User: The target is the SH2 domain of Anopheles gambiae signal transducer and transcription activator, and the design is a 76-residue minibinder.

Target: WVDNTIIGFIHKSTAEKYLAKCVPGTFLLRFTDSVLGGISIAWVHESNDGQRQVLHIQPFTAKDLVVRSLANRICDLGELTYLYPTIPKQEAFGRYTAPA

Starting binder: HPSLKELREELRIRKANLRMARRVLRMEKRIYAKHPIKDYEQDVKEYLADSERDINRIKRRIKRLERRVRRAAAAQ

Predicted complex (target, then binder):
Amino acid sequence: WVDNTIIGFIHKSTAEKYLAKCVPGTFLLRFTDSVLGGISIAWVHESNDGQRQVLHIQPFTAKDLVVRSLANRICDLGELTYLYPTIPKQEAFGRYTAPA
Amino acid sequence: HPSLKELREELRIRKANLRMARRVLRMEKRIYAKHPIKDYEQDVKEYLADSERDINRIKRRIKRLERRVRRAAAAQ
């Protein structure tokens, strides 16, 4: 991928392409190169009228993930259900979360 | 225009983020071992390679600016 397309829209469009046929709540991790960028989550949201769209959660930096791990943050987000393509969230990340 | 101090701080932050990205990629490889997603892995690898390229560009800019600062100090 070239510099402009990797930093910008093409990473979003690649995530949207992968998620286009997925059920709501399906998510994937994407990497961003914003000024203090890190890891973002792209996921399928379904609005009240049944329209589906891919949303992108504000990126987590390395500093953010020291405070609360990525796996714990994913589990906190109740609207996330499956890691792309169809892996239940708990199967994918459950072993990496801290017990309550 | 960023100062030498600002470039060094940006480099430190970008290196830390790249190390974190690599750790997440290793975790994802374990999760996806049963369900390989070839195109997704390639896109991630290309992003990491471009991130390394950006880091190297900043390192070179820092070196050039350091030489300019030393040369200016020696001349004055």
């Amino acid at each position: 991928w070239v510099d402009n397309t990797i930093i910008g829209f093409i990473h979003k469009s690649t995530a949207e392409k992968y998620l286009a046929k997925c059920v709501p709540g399906t998510f994937l991790l994407r990497f961003t190169d914003s000024v203090l960028g890190g890891i973002s989550i792209a996921w399928v949201h379904e609005s009240n009228d049944g329209q589906r769209q891919v949303l992108h959660i504000q990126p987590f930096t390395a500093k953010d993930l020291v405070v609360r791990s990525l796996a714990n943050r994913i589990c906190d987000l109740g609207e996330l259900t499956y890691l792309y393509p169809t892996i239940p969230k708990q199967e994918a990340f459950g072993r990496y979360t801290a017990p309550a | 225009h960023p100062s030498l101090k600002e470039l060094r701080e940006e480099l430190r932050i970008r290196k830390a983020n790249l190390r974190m990205a690599r750790r997440v990629l290793r975790m994802e490889k374990r999760i996806y071992a049963k369900h390989p997603i070839k195109d997704y892995e390639q896109d991630v690898k290309e992003y990491l390679a471009d991130s390394e390229r950006d880091i190297n560009r900043i390192k070179r800019r820092i070196k050039r600016l350091e030489r300019r600062v030393r040369r200016a100090a020696a001349a004055q």

How does it sit?

Expert: The binder's first helix lies across target L36, F31, I39 and L70, reaching F93 and Y96. Its loop meets target Y84 and P85, and its second helix returns past target Y18 and F31. All structures and binding changes here are computed predictions, not observations. Each mutant is compared with the parent, the best design so far.

User: Binder L25 has no steady target contact. Does L25Y gain or lose affinity?

Expert: Neither; predicted affinity is conserved, so the parent stays. The mutant cannot be placed reliably, leaving tyrosine's contacts unknown.

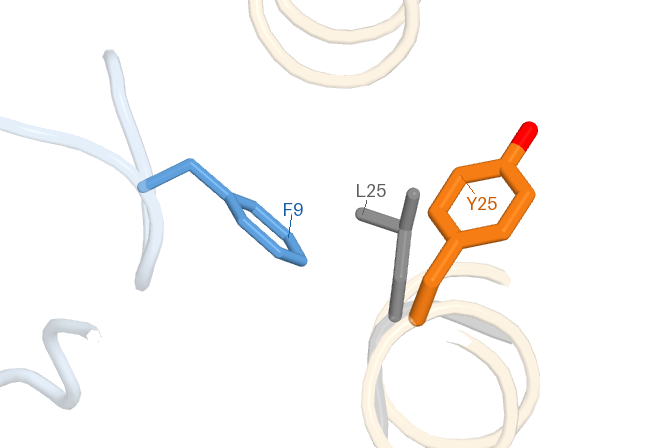
L25Y with target F9, showing the old side chain in gray, the new in orange and target residues in blue. Only one of the repeated predictions is pictured each time, with dashes for its possible hydrogen bonds; the description keeps to bonds found in a majority of the models.

User: Binder E28 rests against target L29, while L25 lacks a partner. Estimate whether L25Y+E28L improves, impairs or maintains binding.

Expert: It is predicted to improve greatly, and becomes the parent. Binder L28 packs against target L29 and F31, while Y25 only grazes F31. Since L25Y alone changes little, the gain probably comes from replacing a charge beside hydrophobic side chains.

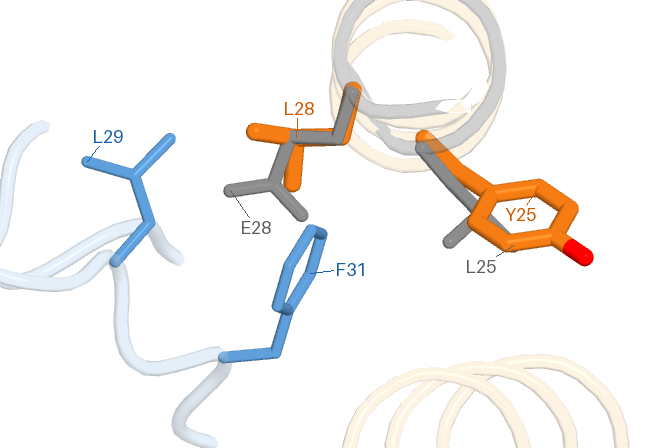
L25Y+E28L with target L29 and F31.

User: Binder V24 touches target F31, I39 and L70; binder Y47 touches target F9, F31 and T32, hydrogen-bonding to T32's backbone. Does V24I+Y47F show enhanced affinity?

Expert: No, predicted affinity is greatly diminished. Isoleucine keeps valine's partners, while phenylalanine adds target D33 but loses the hydrogen bond. Crowding at 24 or the missing hydroxyl could be responsible.

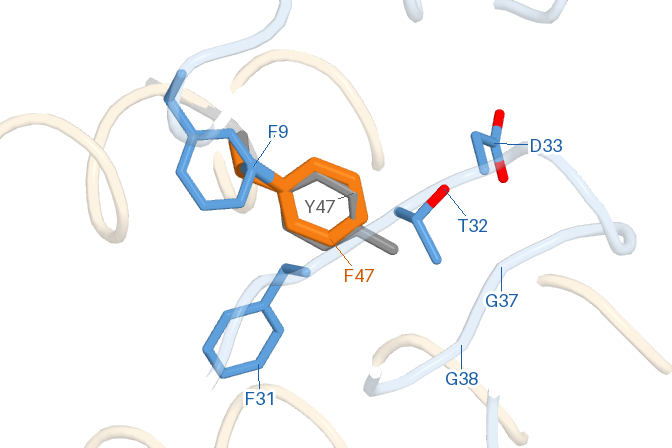
Y47F with target F9, F31, T32 and D33.

User: Binder E10 leans on target L36. Judge E10A: does binding drop?

Expert: Yes, predicted binding drops. Alanine meets target W1 instead, binder R14 leaves target L36, and binder N17 loses hydrogen bonds to the target backbone at L36 and A62. The longer glutamate may help seat this end of the helix.

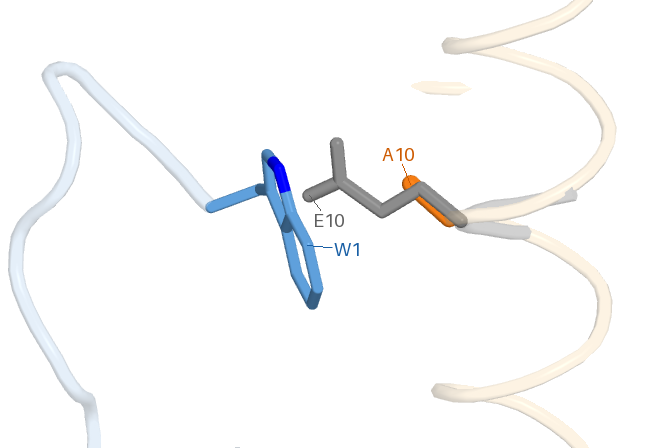
E10A with target W1, the old binder overlaid on the new pose.

User: Binder A16 just brushes target A62. Does A16F make it bind better?

Expert: No, it is predicted to bind worse. Phenylalanine reaches target L36, G37, A62 and L65, but binder N17 loses the same two hydrogen bonds. The ring probably makes room at its neighbour's expense.

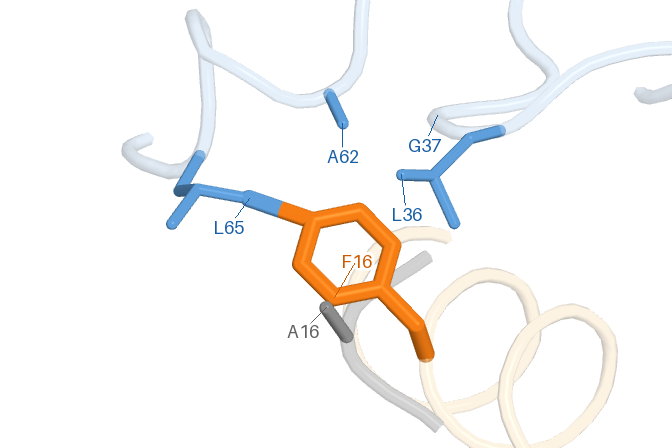
A16F with target L36, G37, A62 and L65.

User: Binder A21 touches target F31, and loop residue I37 touches target Y84 and P85. Is binding enhanced by A21L+I37N?

Expert: Yes, modelled binding is enhanced, and this becomes the parent. Leucine spans target F31, G38 and I39, asparagine hydrogen-bonds to target T86, and the binder shifts position. Fuller packing, the polar loop contact or the shift could each contribute.

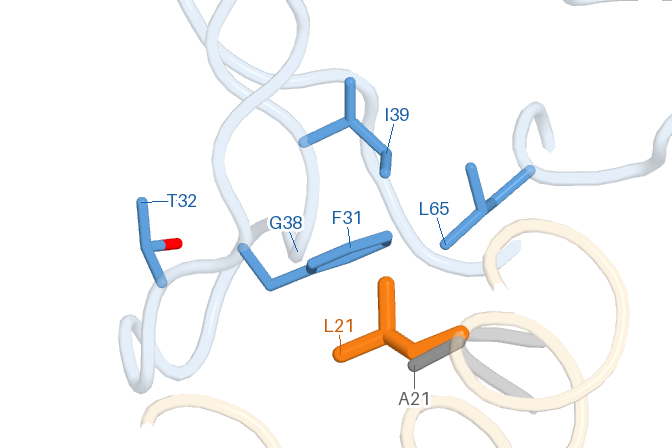
A21L with target F31, G38 and I39.

User: Binder Y32 nestles against target L83, Y84 and I87, hydrogen-bonding to Y84's backbone. Binder D54 salt-bridges target R30 and touches F31. Does Y32K+D54E gain or lose affinity?

Expert: It loses a great deal of predicted affinity, and no dependable bound structure emerges. Losing tyrosine's ring and hydrogen bond is a plausible cause, but the longer acid at 54 may also fit poorly.

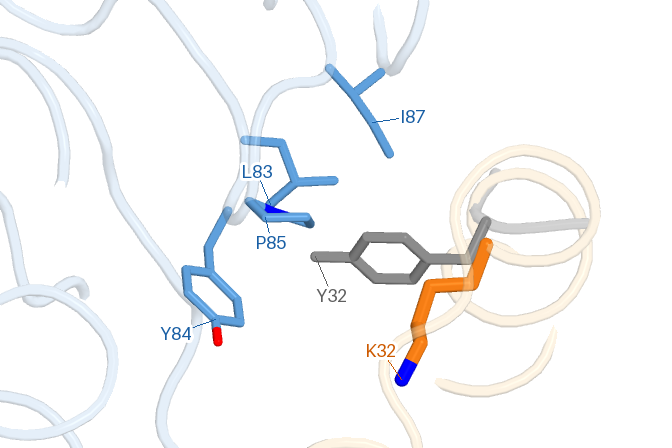
Y32K with target L83, Y84, P85 and I87.

User: Binder H35 touches target I87. Binder Y47 now lies against target Y18, L28, L29 and Y84, hydrogen-bonding with Y18 and L29. Would H35Y+Y47I improve, impair or maintain binding?

Expert: It is expected to maintain binding, so the parent stays. The new tyrosine touches target I87 and E91, bonding to E91's backbone. Isoleucine still meets target Y18, L28 and Y84, without either hydrogen bond. Gains and losses may cancel.

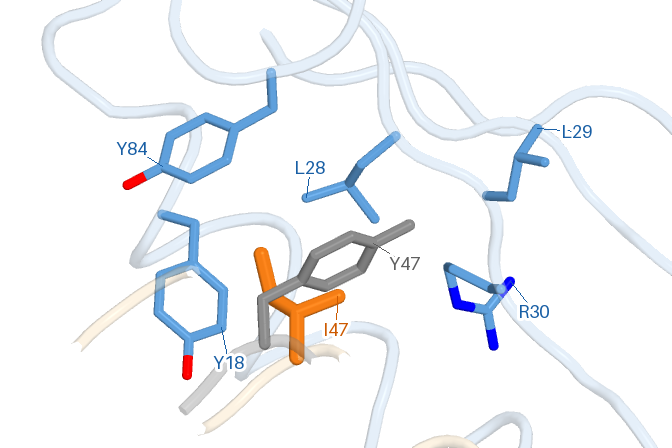
Y47I with target Y18, L28, L29 and Y84.

User: Binder S51, on the second helix, touches target F31. Does S51N show enhanced affinity?

Expert: Yes, computed affinity is enhanced, making this the parent. Asparagine keeps that contact and hydrogen-bonds to target R30 and the backbone of L29, while the first helix regains contacts with target L36. The longer amide may help both helices settle.

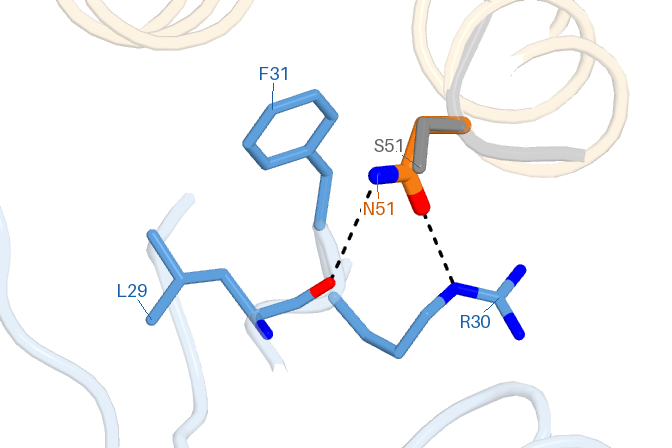
S51N with target L29, R30 and F31.

User: Binder R14 salt-bridges target D33 and touches L36; binder Y25 touches target F31. Does binding drop with R14M+Y25L?

Expert: No, predicted binding holds steady, and the parent stays. Methionine retains target L36, leucine retains target F31, and binder I58 and R61 add contacts with target D33. The salt bridge and aromatic ring both appear replaceable here.

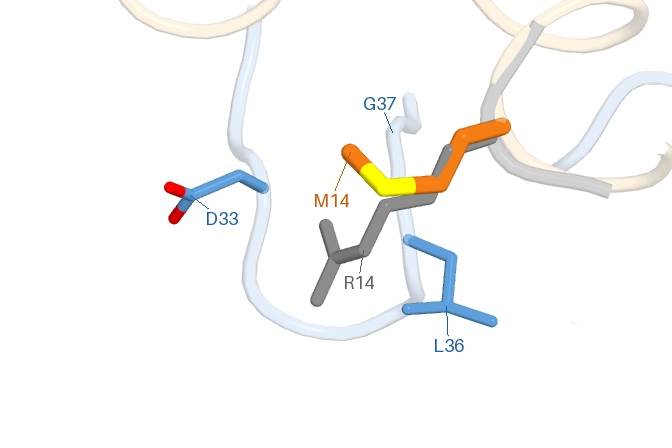
R14M with target D33, L36 and G37.

User: Binder K34 sits near target R95, another positive charge. Does K34Y bind better?

Expert: No, modelled binding stays about the same, so K34 remains. Tyrosine removes the like-charge pairing but only skims target R95. Binder N51 also loses both hydrogen bonds, perhaps offsetting any relief.

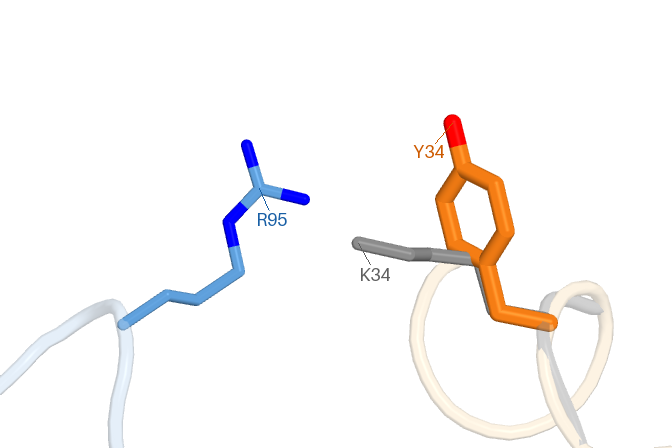
K34Y with target R95.

User: Binder M27 lies against target F93 and Y96. Is binding enhanced by M27E?

Expert: No, it is essentially unaltered in the prediction, so M27 stays. Glutamate finds no lasting partner, while binder H35 gains a hydrogen bond to target E91. Methionine's packing may contribute little, or the new bond may compensate.

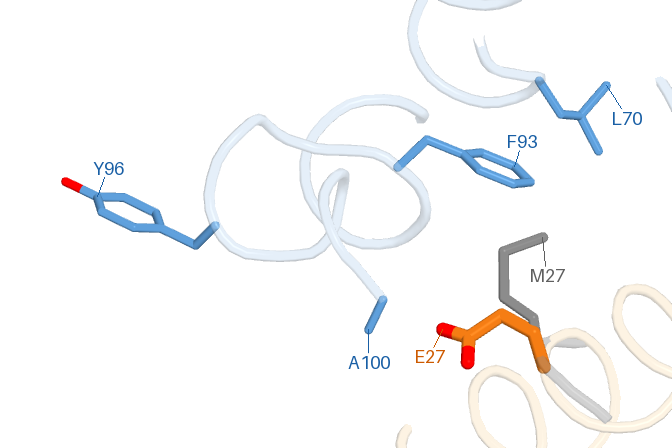
M27E with target L70, F93 and Y96.

User: Binder L21 contacts target F31, G38 and I39. Does L21N gain or lose affinity?

Expert: Neither; computed affinity is conserved, and L21 stays. Asparagine touches only target F31, while binder M20 picks up target G38. Leucine seems dispensable, so its hydrophobic packing may not explain the A21L+I37N gain.

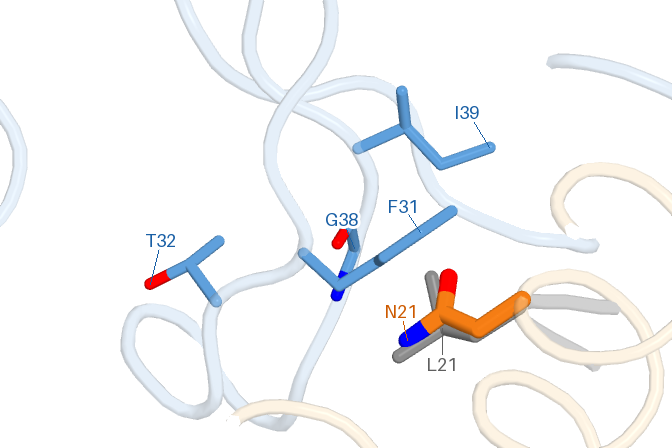
L21N with target F31, G38 and I39.

User: Binder I13 touches target L36, and binder V24 sits among target F31, I39 and L70. Estimate how I13W+V24F affects binding.

Expert: It is predicted to impair binding. Tryptophan moves to target S34 and V35, phenylalanine adds target L65, and binder E10, R14 and N17 lose interactions with target L36. Either large ring could be displacing the helix.

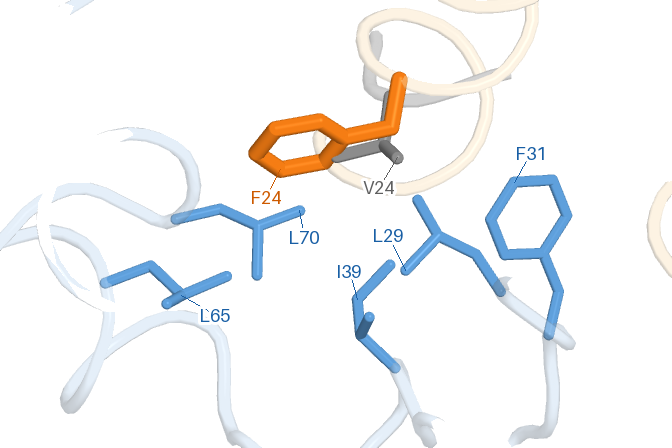
V24F with target F31, I39, L65 and L70.

User: Binder R57 hydrogen-bonds to target H11. Does R57Q show enhanced affinity?

Expert: No, predicted affinity is comparable, leaving the parent unchanged. Glutamine makes no persistent contact, suggesting that arginine's bond adds little, as is common where water can compete.

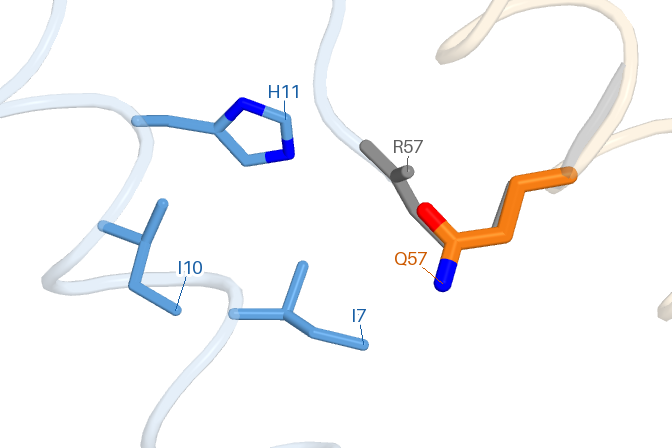
R57Q with target I7, I10 and H11.

User: Binder I58 lightly brushes target F31, T32 and D33. Judge I58L: does binding drop?

Expert: No, computed binding holds steady, and I58 stays. Leucine settles against target D33, while binder N51 loses its bond to target L29. This loose contact probably accommodates either similarly sized side chain.

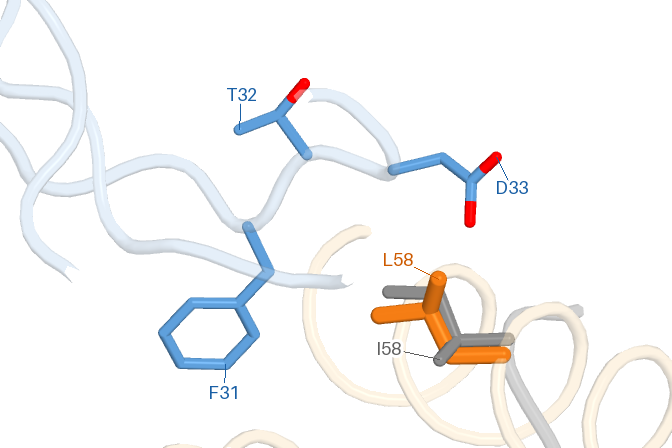
I58L with target F31, T32 and D33.

User: Binder R57 bonds to target H11, and binder R61 salt-bridges target D33. Does R57K+R61N bind better?

Expert: No, predicted binding stays about the same, so the parent stands. Lysine has no stable partner, while asparagine hydrogen-bonds to target D33. A neutral polar contact apparently suffices there.

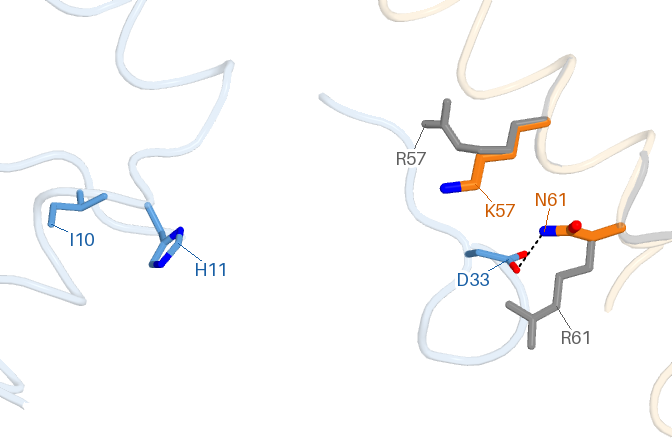
R57K+R61N with target I10, H11 and D33.

User: Which design is best overall?

Expert: The parent carrying A21L+L25Y+E28L+I37N+S51N, which has a confidently modelled interface and is predicted to bind far better than the start.

Final binder: HPSLKELREELRIRKANLRMLRRVYRMLKRIYAKHPNKDYEQDVKEYLADNERDINRIKRRIKRLERRVRRAAAAQ

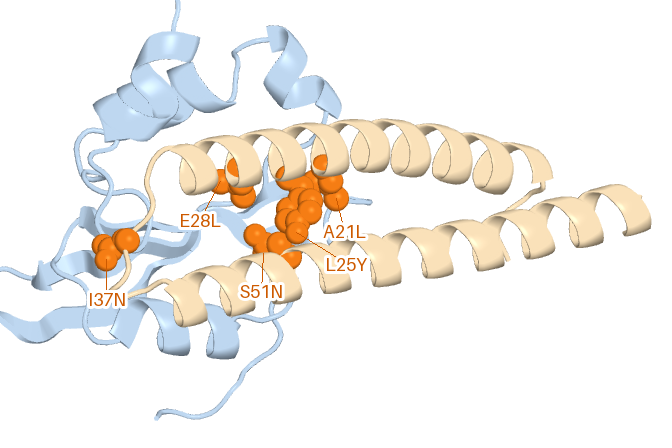
The whole final complex, with the target pale blue, the binder pale orange and side chains differing from the start as orange spheres.

User: What does this target want from a binder?

Expert: The predictions favor a hydrophobic first-helix face, including binder M20, V24 and L28, over target L29, F31, I39 and L70. Leucine in place of glutamate at 28 is the strongest lesson. They also favor asparagine at binder 51, within reach of target L29 and R30, and the binder pair L21 and N37, although 21 tolerates asparagine.

Binder E10 beside target L36 seems worth keeping, as do binder N17's hydrogen bonds to the target backbone. Binder Y32 and Y47 supply rings that both pack and hydrogen-bond, though their importance is inferred only from paired substitutions, and 47 accepts isoleucine alongside H35Y. Binder positions 14, 25, 27, 34, 57, 58 and 61 look more forgiving.

The predictions argue against a bulky ring at binder 16, trimming 10 to alanine, and the combinations V24I+Y47F, I13W+V24F and Y32K+D54E. Both mutants that enlarge position 24 fare worse, so valine is the cautious choice there.